The target is a tRNA-binding domain-containing protein. Its site combines a basic loop, an adjoining stretch of strand with exposed isoleucines, and a rim of polar side chains.

Target sequence: MITLEQFDEVDMRVGTITAVSLNKRARKPAYKVTVDLGELGSKTSSAQLTNYEPEEIIGKQVVCVCSFEPIRIGDVKSEIRILGSDTEDGCILLTSLGKVKDGSKIF

Starting design, a helical minibinder: GLSYEDARKEAEANMKYYGYSDEEIKEGEKFVEKNMDKFLELARKYGISDERAKKLAFEATMGYVDSNEIEEWIKEGKEWDEEQ

Here is the predicted structure of the unmutated complex.
């Protein structure tokens, strides 16, 4: 069981994927994913999304957690975590039902 | 500051999140344990704190970093930190 205070510590935002390239030194297959988070600027993630081709996800809005300390994964400073749900076909990304302003806080 | 055990626990949580098996996590912990003195020595050479060196050591286990690449990894970590 968590409190509202604990929930509020998780800074979740909507952002648009603007660039995708391989994270060559990652031990698990992963992309370097750049996300435009509006007023927060652009942030990067090492994300295990190689079940997608880059052109499928560039331009899409995704849900990001922005409240973690950065971690180095291979060639990428991973500043944010892009949310998805595991399926037997790989990770499926979460998005909003409609377009929202990049950087919008999720509650 | 961040103790060795604190850094190990944080790395374990991250590796589980990224889908590493218990075996892969244990192998990474052995790599860090075997090489931690080298990480600390090289970190001090480049003016990096012991706390940061421990984090960099565990971060190396999620990438392709061999024992002969530790100095490059430490130097890269310093450069990234200075680019904030």
């Amino acid at each position: 069981m968590i409190t509202l205070e604990q929930f509020d510590e998780v800074d979740m935002r909507v952002g648009t994927i603007t660039a995708v390239s391989l994270n060559k030194r990652a031990r698990k297959p992963a992309y370097k994913v750049t996300v435009d988070l509006g007023e927060l600027g652009s942030k990067t993630s090492s994300a295990q999304l190689t079940n997608y081709e880059p052109e499928e996800i560039i331009g899409k809005q995704v849900v990001c957690v922005c409240s973690f300390e950065p971690i180095r994964i291979g060639d990428v400073k991973s500043e944010i975590r892009i949310l998805g749900s595991d399926t037997e076909d790989g990770c499926i990304l979460l998005t909003s039902l409609g377009k929202v302003k990049d950087g919008s806080k999720i509650f | 500051g961040l103790s060795y055990e604190d850094a190990r626990k944080e790395a374990e949580a991250n590796m589980k999140y990224y889908g590493y098996s218990d075996e892969e996590i244990k192998e990474g912990e052995k790599f860090v344990e075997k090489n931690m003195d080298k990480f600390l020595e090289l970190a001090r050479k480049y003016g990096i704190s012991d706390e940061r060196a421990k984090k960099l050591a565990f971060e190396a286990t999620m990438g392709y970093v061999d024992s002969n690449e530790i100095e490059e990894w430490i130097k890269e970590g310093k450069e990234w930190d200075e680019e904030q």

Structures and binding effects alike are computed here, so however plausible they look, they remain predictions.

The target's loop runs from R25 to K28, and its strands present I71, R72, I73 and R81, with Q48 and K77 nearby. The binder lays N14, Y17 and Y18 from helix 1 against I71, R81, Q48 and I73, while its Y20 and E24 meet K28. The end of helix 3 and the following turn hydrogen-bond along the basic loop, and helix 4 covers R72. Each round edits the baseline, meaning the best design so far.

Round 1 makes T61→V and M62→F at the end of helix 3, and in the modelled complex this variant binds more favorably than the start. Both positions keep their backbone hydrogen bonds to the target's R27, and F62 rests on I71 and I73 as the methionine did. A rigid ring may cover those isoleucines better, but the contacts show no clear gain and either edit could be responsible. Both carry forward.

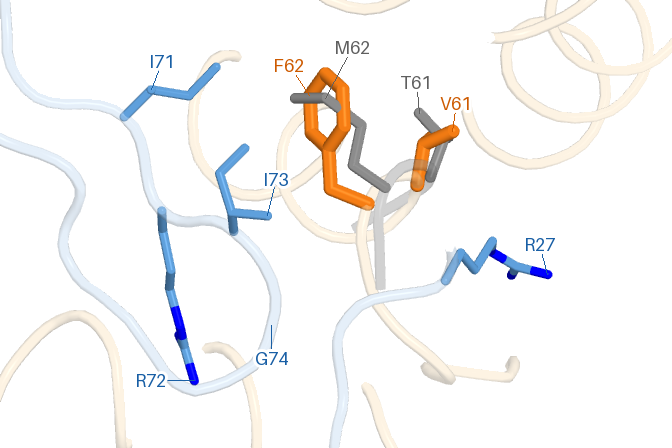
M62→F and T61→V beside target R27, I71 and I73, with old side chains gray, new ones orange and target residues blue. These views use one predicted model apiece and draw its polar contacts as dashes; a bond that most other predictions lack is treated as absent in the text.

Round 2 swaps in F62→M and, in helix 4, W73→F, leaving a weaker predicted binder. The methionine now reaches the target's I73 but not I71, while the binder's F73 holds R72 much as the tryptophan did. That fits a preference for phenylalanine at 62, though the smaller ring at 73 may share the blame. The baseline stays.

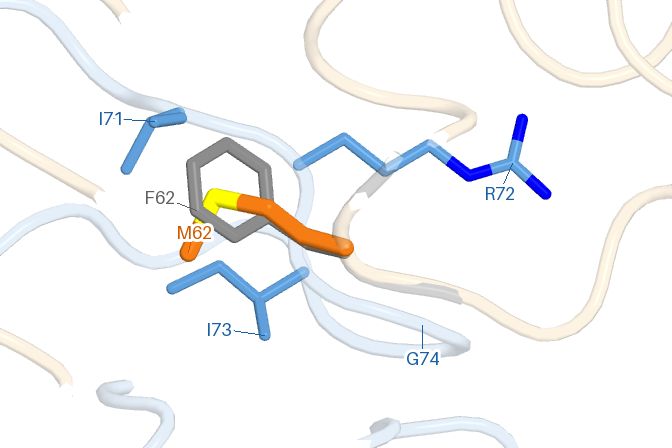
F62→M beside target I71, R72 and I73.

Round 3 tries F62→L and G63→Y, and the prediction is a far worse binder. No reliable pose emerges, so there are no new contacts to read. In the baseline, F62 covers the isoleucines and G63, in the turn, bonds through its backbone to the target's R27. I suspect a tyrosine is hard to fit there, but the leucine cannot be cleared.

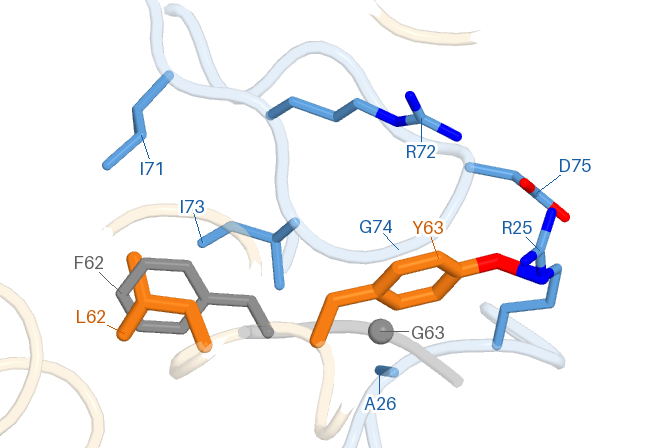
F62→L and G63→Y near target R25, A26, I71 and I73.

Round 4 combines Y20→T, in the loop after helix 1, with W80→V in helix 4, and the modelled variant binds much less favorably. Y20 lay against the target's R27 and K28, whereas threonine only grazes K28. Valine keeps K77 but lets go of R72, D75 and V76. The binder's G63 and Y64 also lose backbone bonds to the basic loop, although Y64 finds another to R27. With both aromatics removed together, the cost cannot be apportioned.

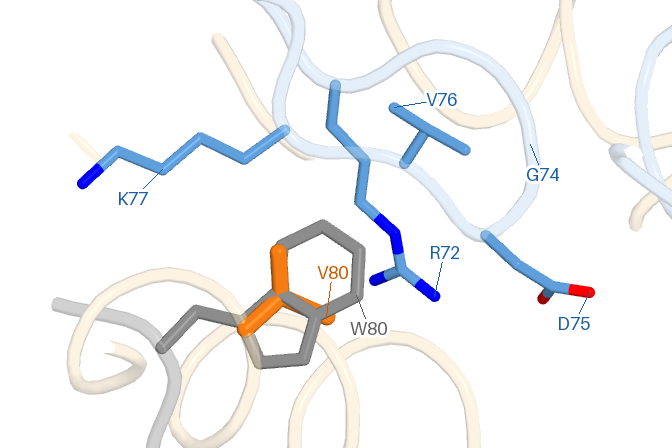
W80→V beside target R72, D75, V76 and K77.

Round 5 introduces Y17→E in helix 1 and G63→D in the turn, which should leave a much weaker binder. The charges look well matched, since E17 forms a salt bridge with the target's R81 and D63 with R25. But the binder's N14 loses its hydrogen bond to R81, Y64 its backbone pairing with R25, and W73 its bond to R72. Exposed ion pairs, even with some new hydrogen bonds elsewhere, apparently do not repay those losses.

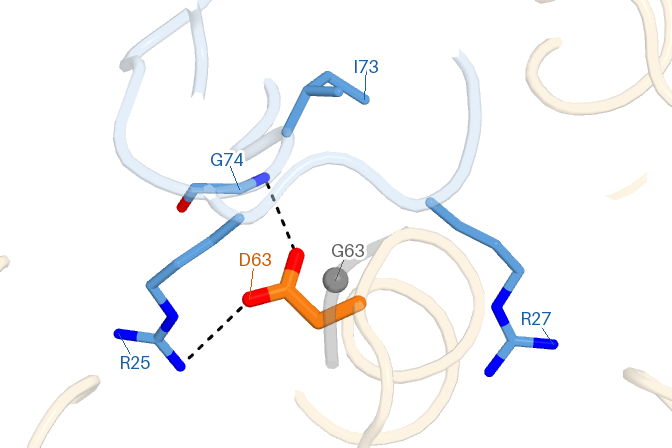
G63→D beside target R25 and R27.

Round 6 makes W80→L alone, and the computed result is a better binder. Leucine touches only R72, giving up the tryptophan's contacts with D75, V76 and K77. Meanwhile the target's R25 gains a backbone hydrogen bond from the binder's Y64, a salt bridge with E69 and contact with W73. My reading is that the smaller side chain lets helix 4 settle toward R25. L80 joins the baseline.

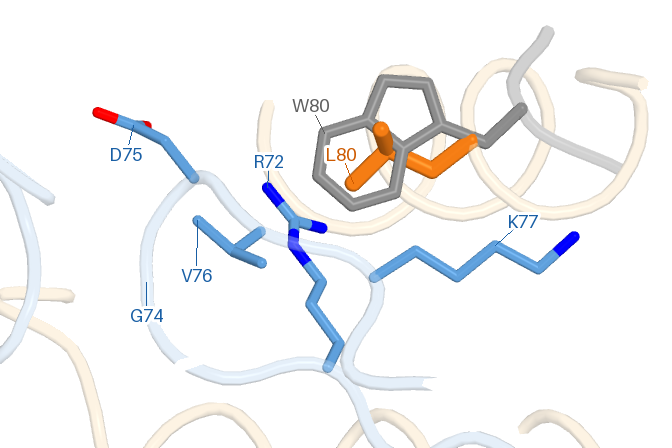
W80→L beside target R72, D75, V76 and K77.

Round 7 pairs E59→Q in helix 3 with L80→A, and in the model the variant binds less favorably. Glutamine preserves the glutamate's contact with the target's I71 and R72 and its hydrogen bond to the R72 backbone. Alanine leaves R72, making only a backbone bond to K77. The recently gained bonds from Y64 and E69 to R25 go, as does W73's bond to R72. Either the lost charge or too small a side chain at 80 could account for it.

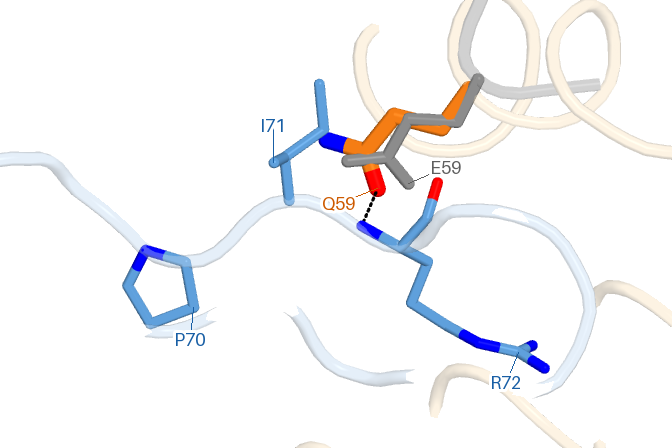
E59→Q beside target P70, I71 and R72.

Round 8 swaps in E59→R by itself, leaving a far weaker predicted binder. The complex no longer settles into a trustworthy pose. Glutamate could accept a hydrogen bond from the backbone of the target's R72. An arginine side chain cannot, and it brings bulk and positive charge to an already basic surface, which probably explains the result.

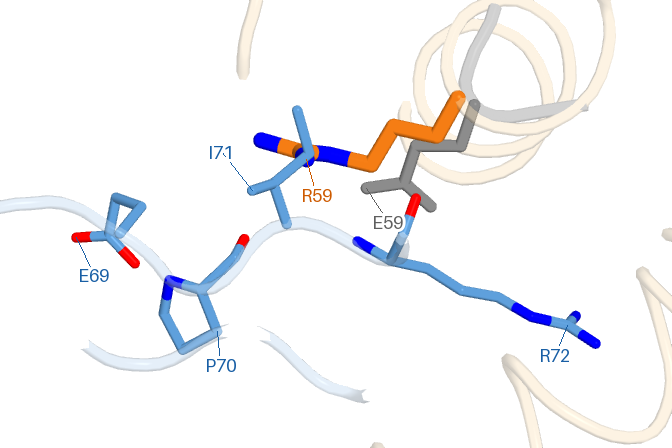
E59→R, laid onto the earlier design's pose, beside target P70, I71 and R72.

Round 9 tests Y17→V with E83→D near the binder's C terminus, and the prediction is a worse binder. Valine hardly reaches the target's R81, which the tyrosine ring lay against, and the binder's N14 again loses its bond to that arginine. D83 drops the backbone bond that E83 made to K77. A broad side chain at 17 may help hold R81 in place, though the tail edit could also contribute.

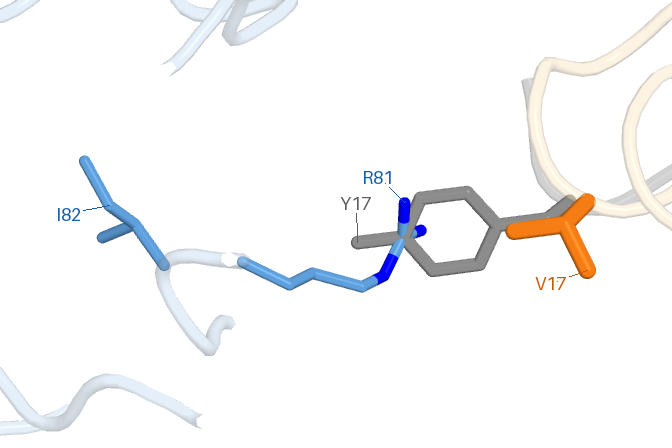
Y17→V beside target R81 and I82.

Round 10 makes Y20→A and, in helix 2, E24→D, and the modelled complex is much less favorable. Alanine has no lasting contact with the target, and the shorter acid shifts its salt bridge from K28 to R27. The binder's F62, G63 and Y64 all lose backbone bonds to the basic loop. As in round 4, removing the ring at 20 coincides with disruption of that pairing, suggesting that it steadies the loop.

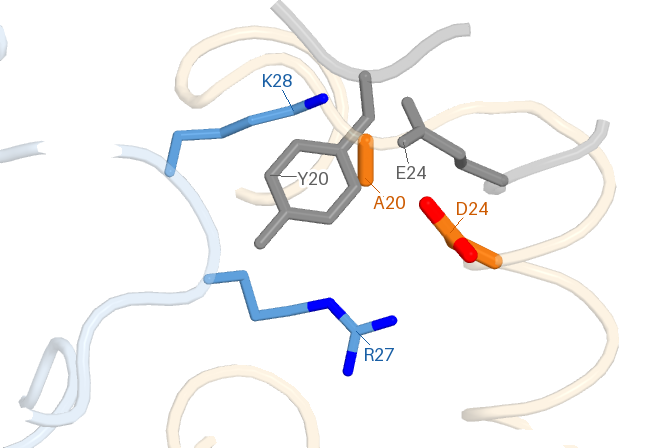
E24→D and Y20→A beside target R27 and K28.

Round 11 swaps in W73→Y and E76→D, both in helix 4, and should leave about as good a binder. Tyrosine keeps the contact and backbone bond with the target's R72 but loses R25. Aspartate gives up the salt bridges to both arginines, and the binder's E59 loses its bond to the R72 backbone. The contacts would suggest a penalty, so these interactions may be individually dispensable. Neither edit is kept.

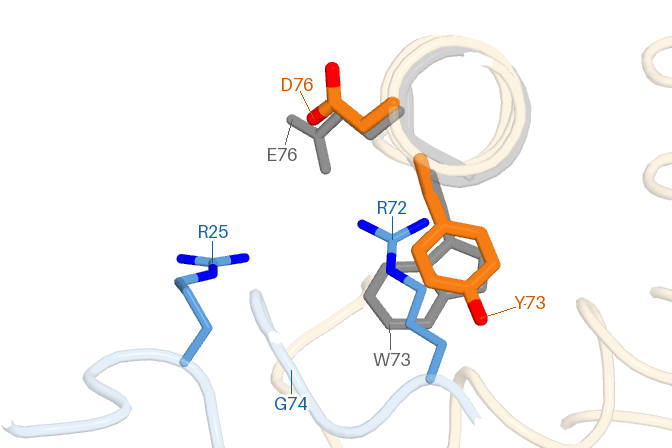
W73→Y and E76→D beside target R25, R72 and G74.

Round 12 makes Y20→F, which is predicted to be a neutral change. Phenylalanine lies against the target's R27 and K28 just as tyrosine does, while elsewhere the binder's W73 picks up G74 and E69 loses R25. The hydroxyl thus seems unnecessary, with the ring supplying a surface for the long aliphatic stems of arginine and lysine. The baseline retains Y20.

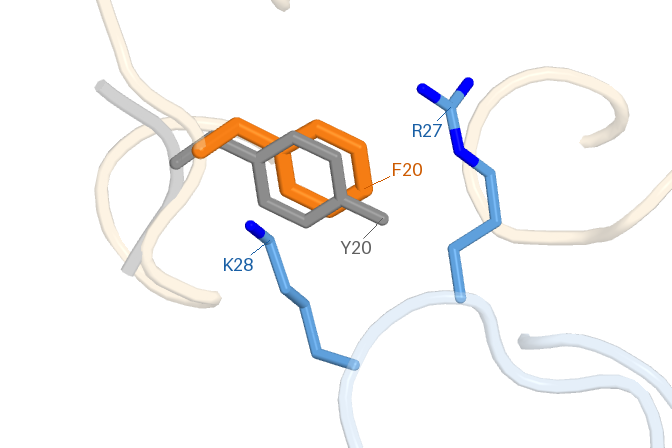
Y20→F beside target R27 and K28.

Round 13 combines Y17→N with E24→R, and in the model this variant binds far less favorably. Asparagine hydrogen-bonds to the target's R81 instead of covering it, and N14's bond there disappears once more. R24 trades the salt bridge with K28 for a position close to the like-charged R27, and the binder's V61 loses its backbone bond to R27. Repulsion and the missing ring are both plausible causes.

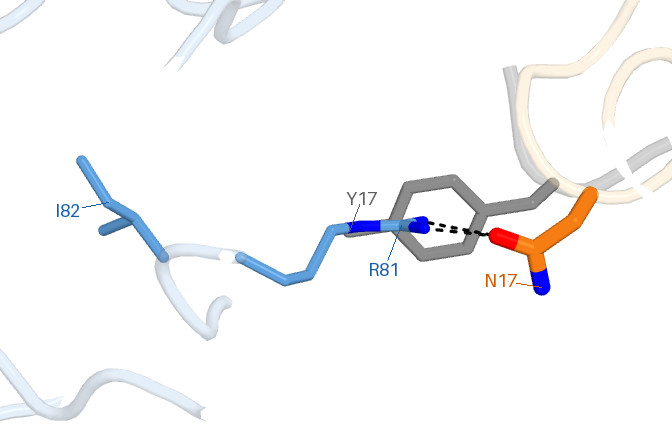
Y17→N beside target R81 and I82.

Round 14 swaps in Y17→W and, in helix 3, E51→D, leaving a stronger predicted binder. Tryptophan sits against the target's R81 as tyrosine did, and position 51 has no stable contact before or after. The larger ring may offer the arginine a better stacking surface, consistent with the poorer showing of variants bearing glutamate, valine or asparagine here. An indirect effect of D51 remains possible, and both edits enter the baseline.

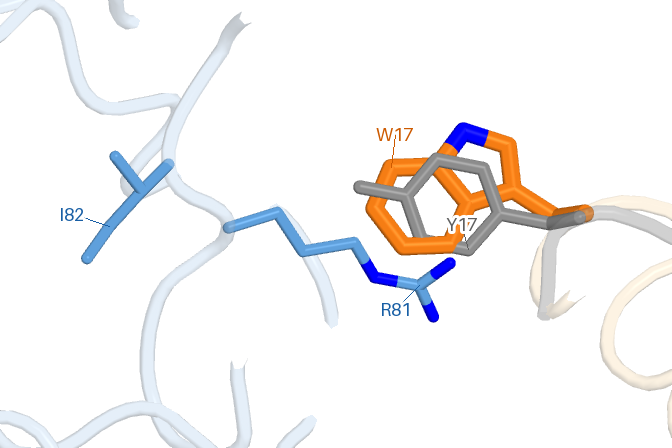
Y17→W beside target R81 and I82.

Round 15 tries Y18→V in helix 1 and E72→V in helix 4, and the computed result is a far worse binder. Valine at 18 keeps the backbone bond to the target's Q48 but no longer reaches I73. The binder's Y20 and G63 also lose their hold on R27. Since the binder's position 72 makes no lasting contact either way, the lost ring is the likelier cause.

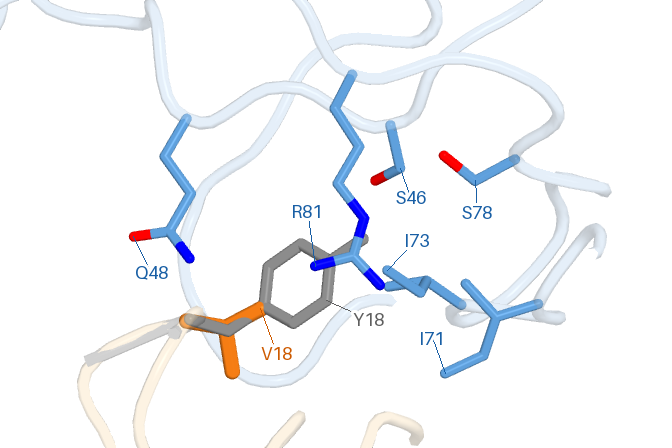
Y18→V near target Q48, I71, I73 and R81.

Round 16 makes E72→P alone, and the modelled variant binds about as favorably as the baseline. Neither residue engages the target steadily. Proline often disturbs a helix, so this tolerance suggests that the position matters little to the interface and supports suspecting Y18→V in the previous round. The edit is not kept.

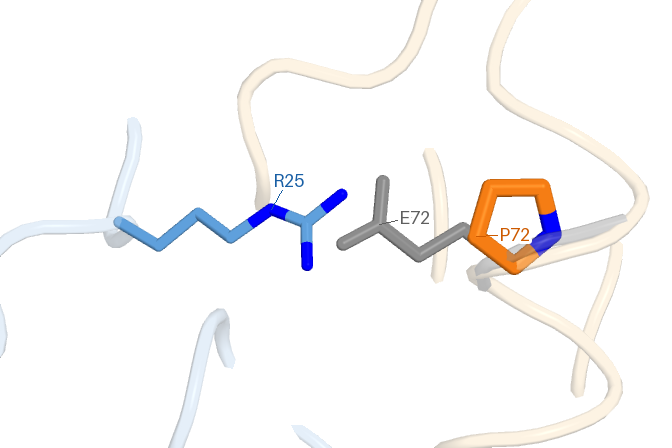
E72→P with target R25.

The best design is therefore the one from round 14, carrying Y17→W, E51→D, T61→V, M62→F and W80→L. It is predicted to bind far better than the start, with a confidently modelled interface.

Final design: GLSYEDARKEAEANMKWYGYSDEEIKEGEKFVEKNMDKFLELARKYGISDDRAKKLAFEAVFGYVDSNEIEEWIKEGKELDEEQ

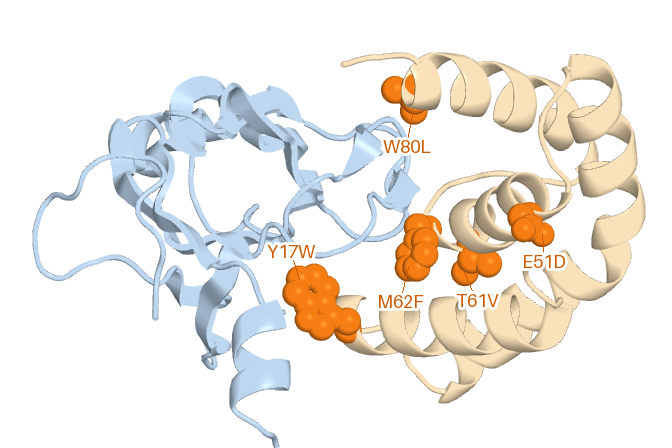
The whole final complex, with the target pale blue, the binder pale orange and side chains that differ from the start as orange spheres.

For this target, the predictions favor aromatic surfaces arranged around a backbone pairing with the R25–R27 loop. On the binder, that means tryptophan at 17 against R81, tyrosine at 18 and phenylalanine at 62 over the isoleucine patch, and tyrosine or phenylalanine at 20 against R27 and K28. Binder residues 61 to 64 supply the backbone bonds, with valine at 61 and glycine at 63 in the best design. Glutamates at 24 and 59 suit K28 and the R72 backbone. Leucine is preferred to tryptophan at 80, while 73 and 76 tolerate some change. The predictions disfavor arginine at 59, and probably also arginine at 24, small replacements for the rings at 17, 18 and 20, and new salt bridges gained at the expense of the backbone pairing, although most of that evidence comes from paired edits.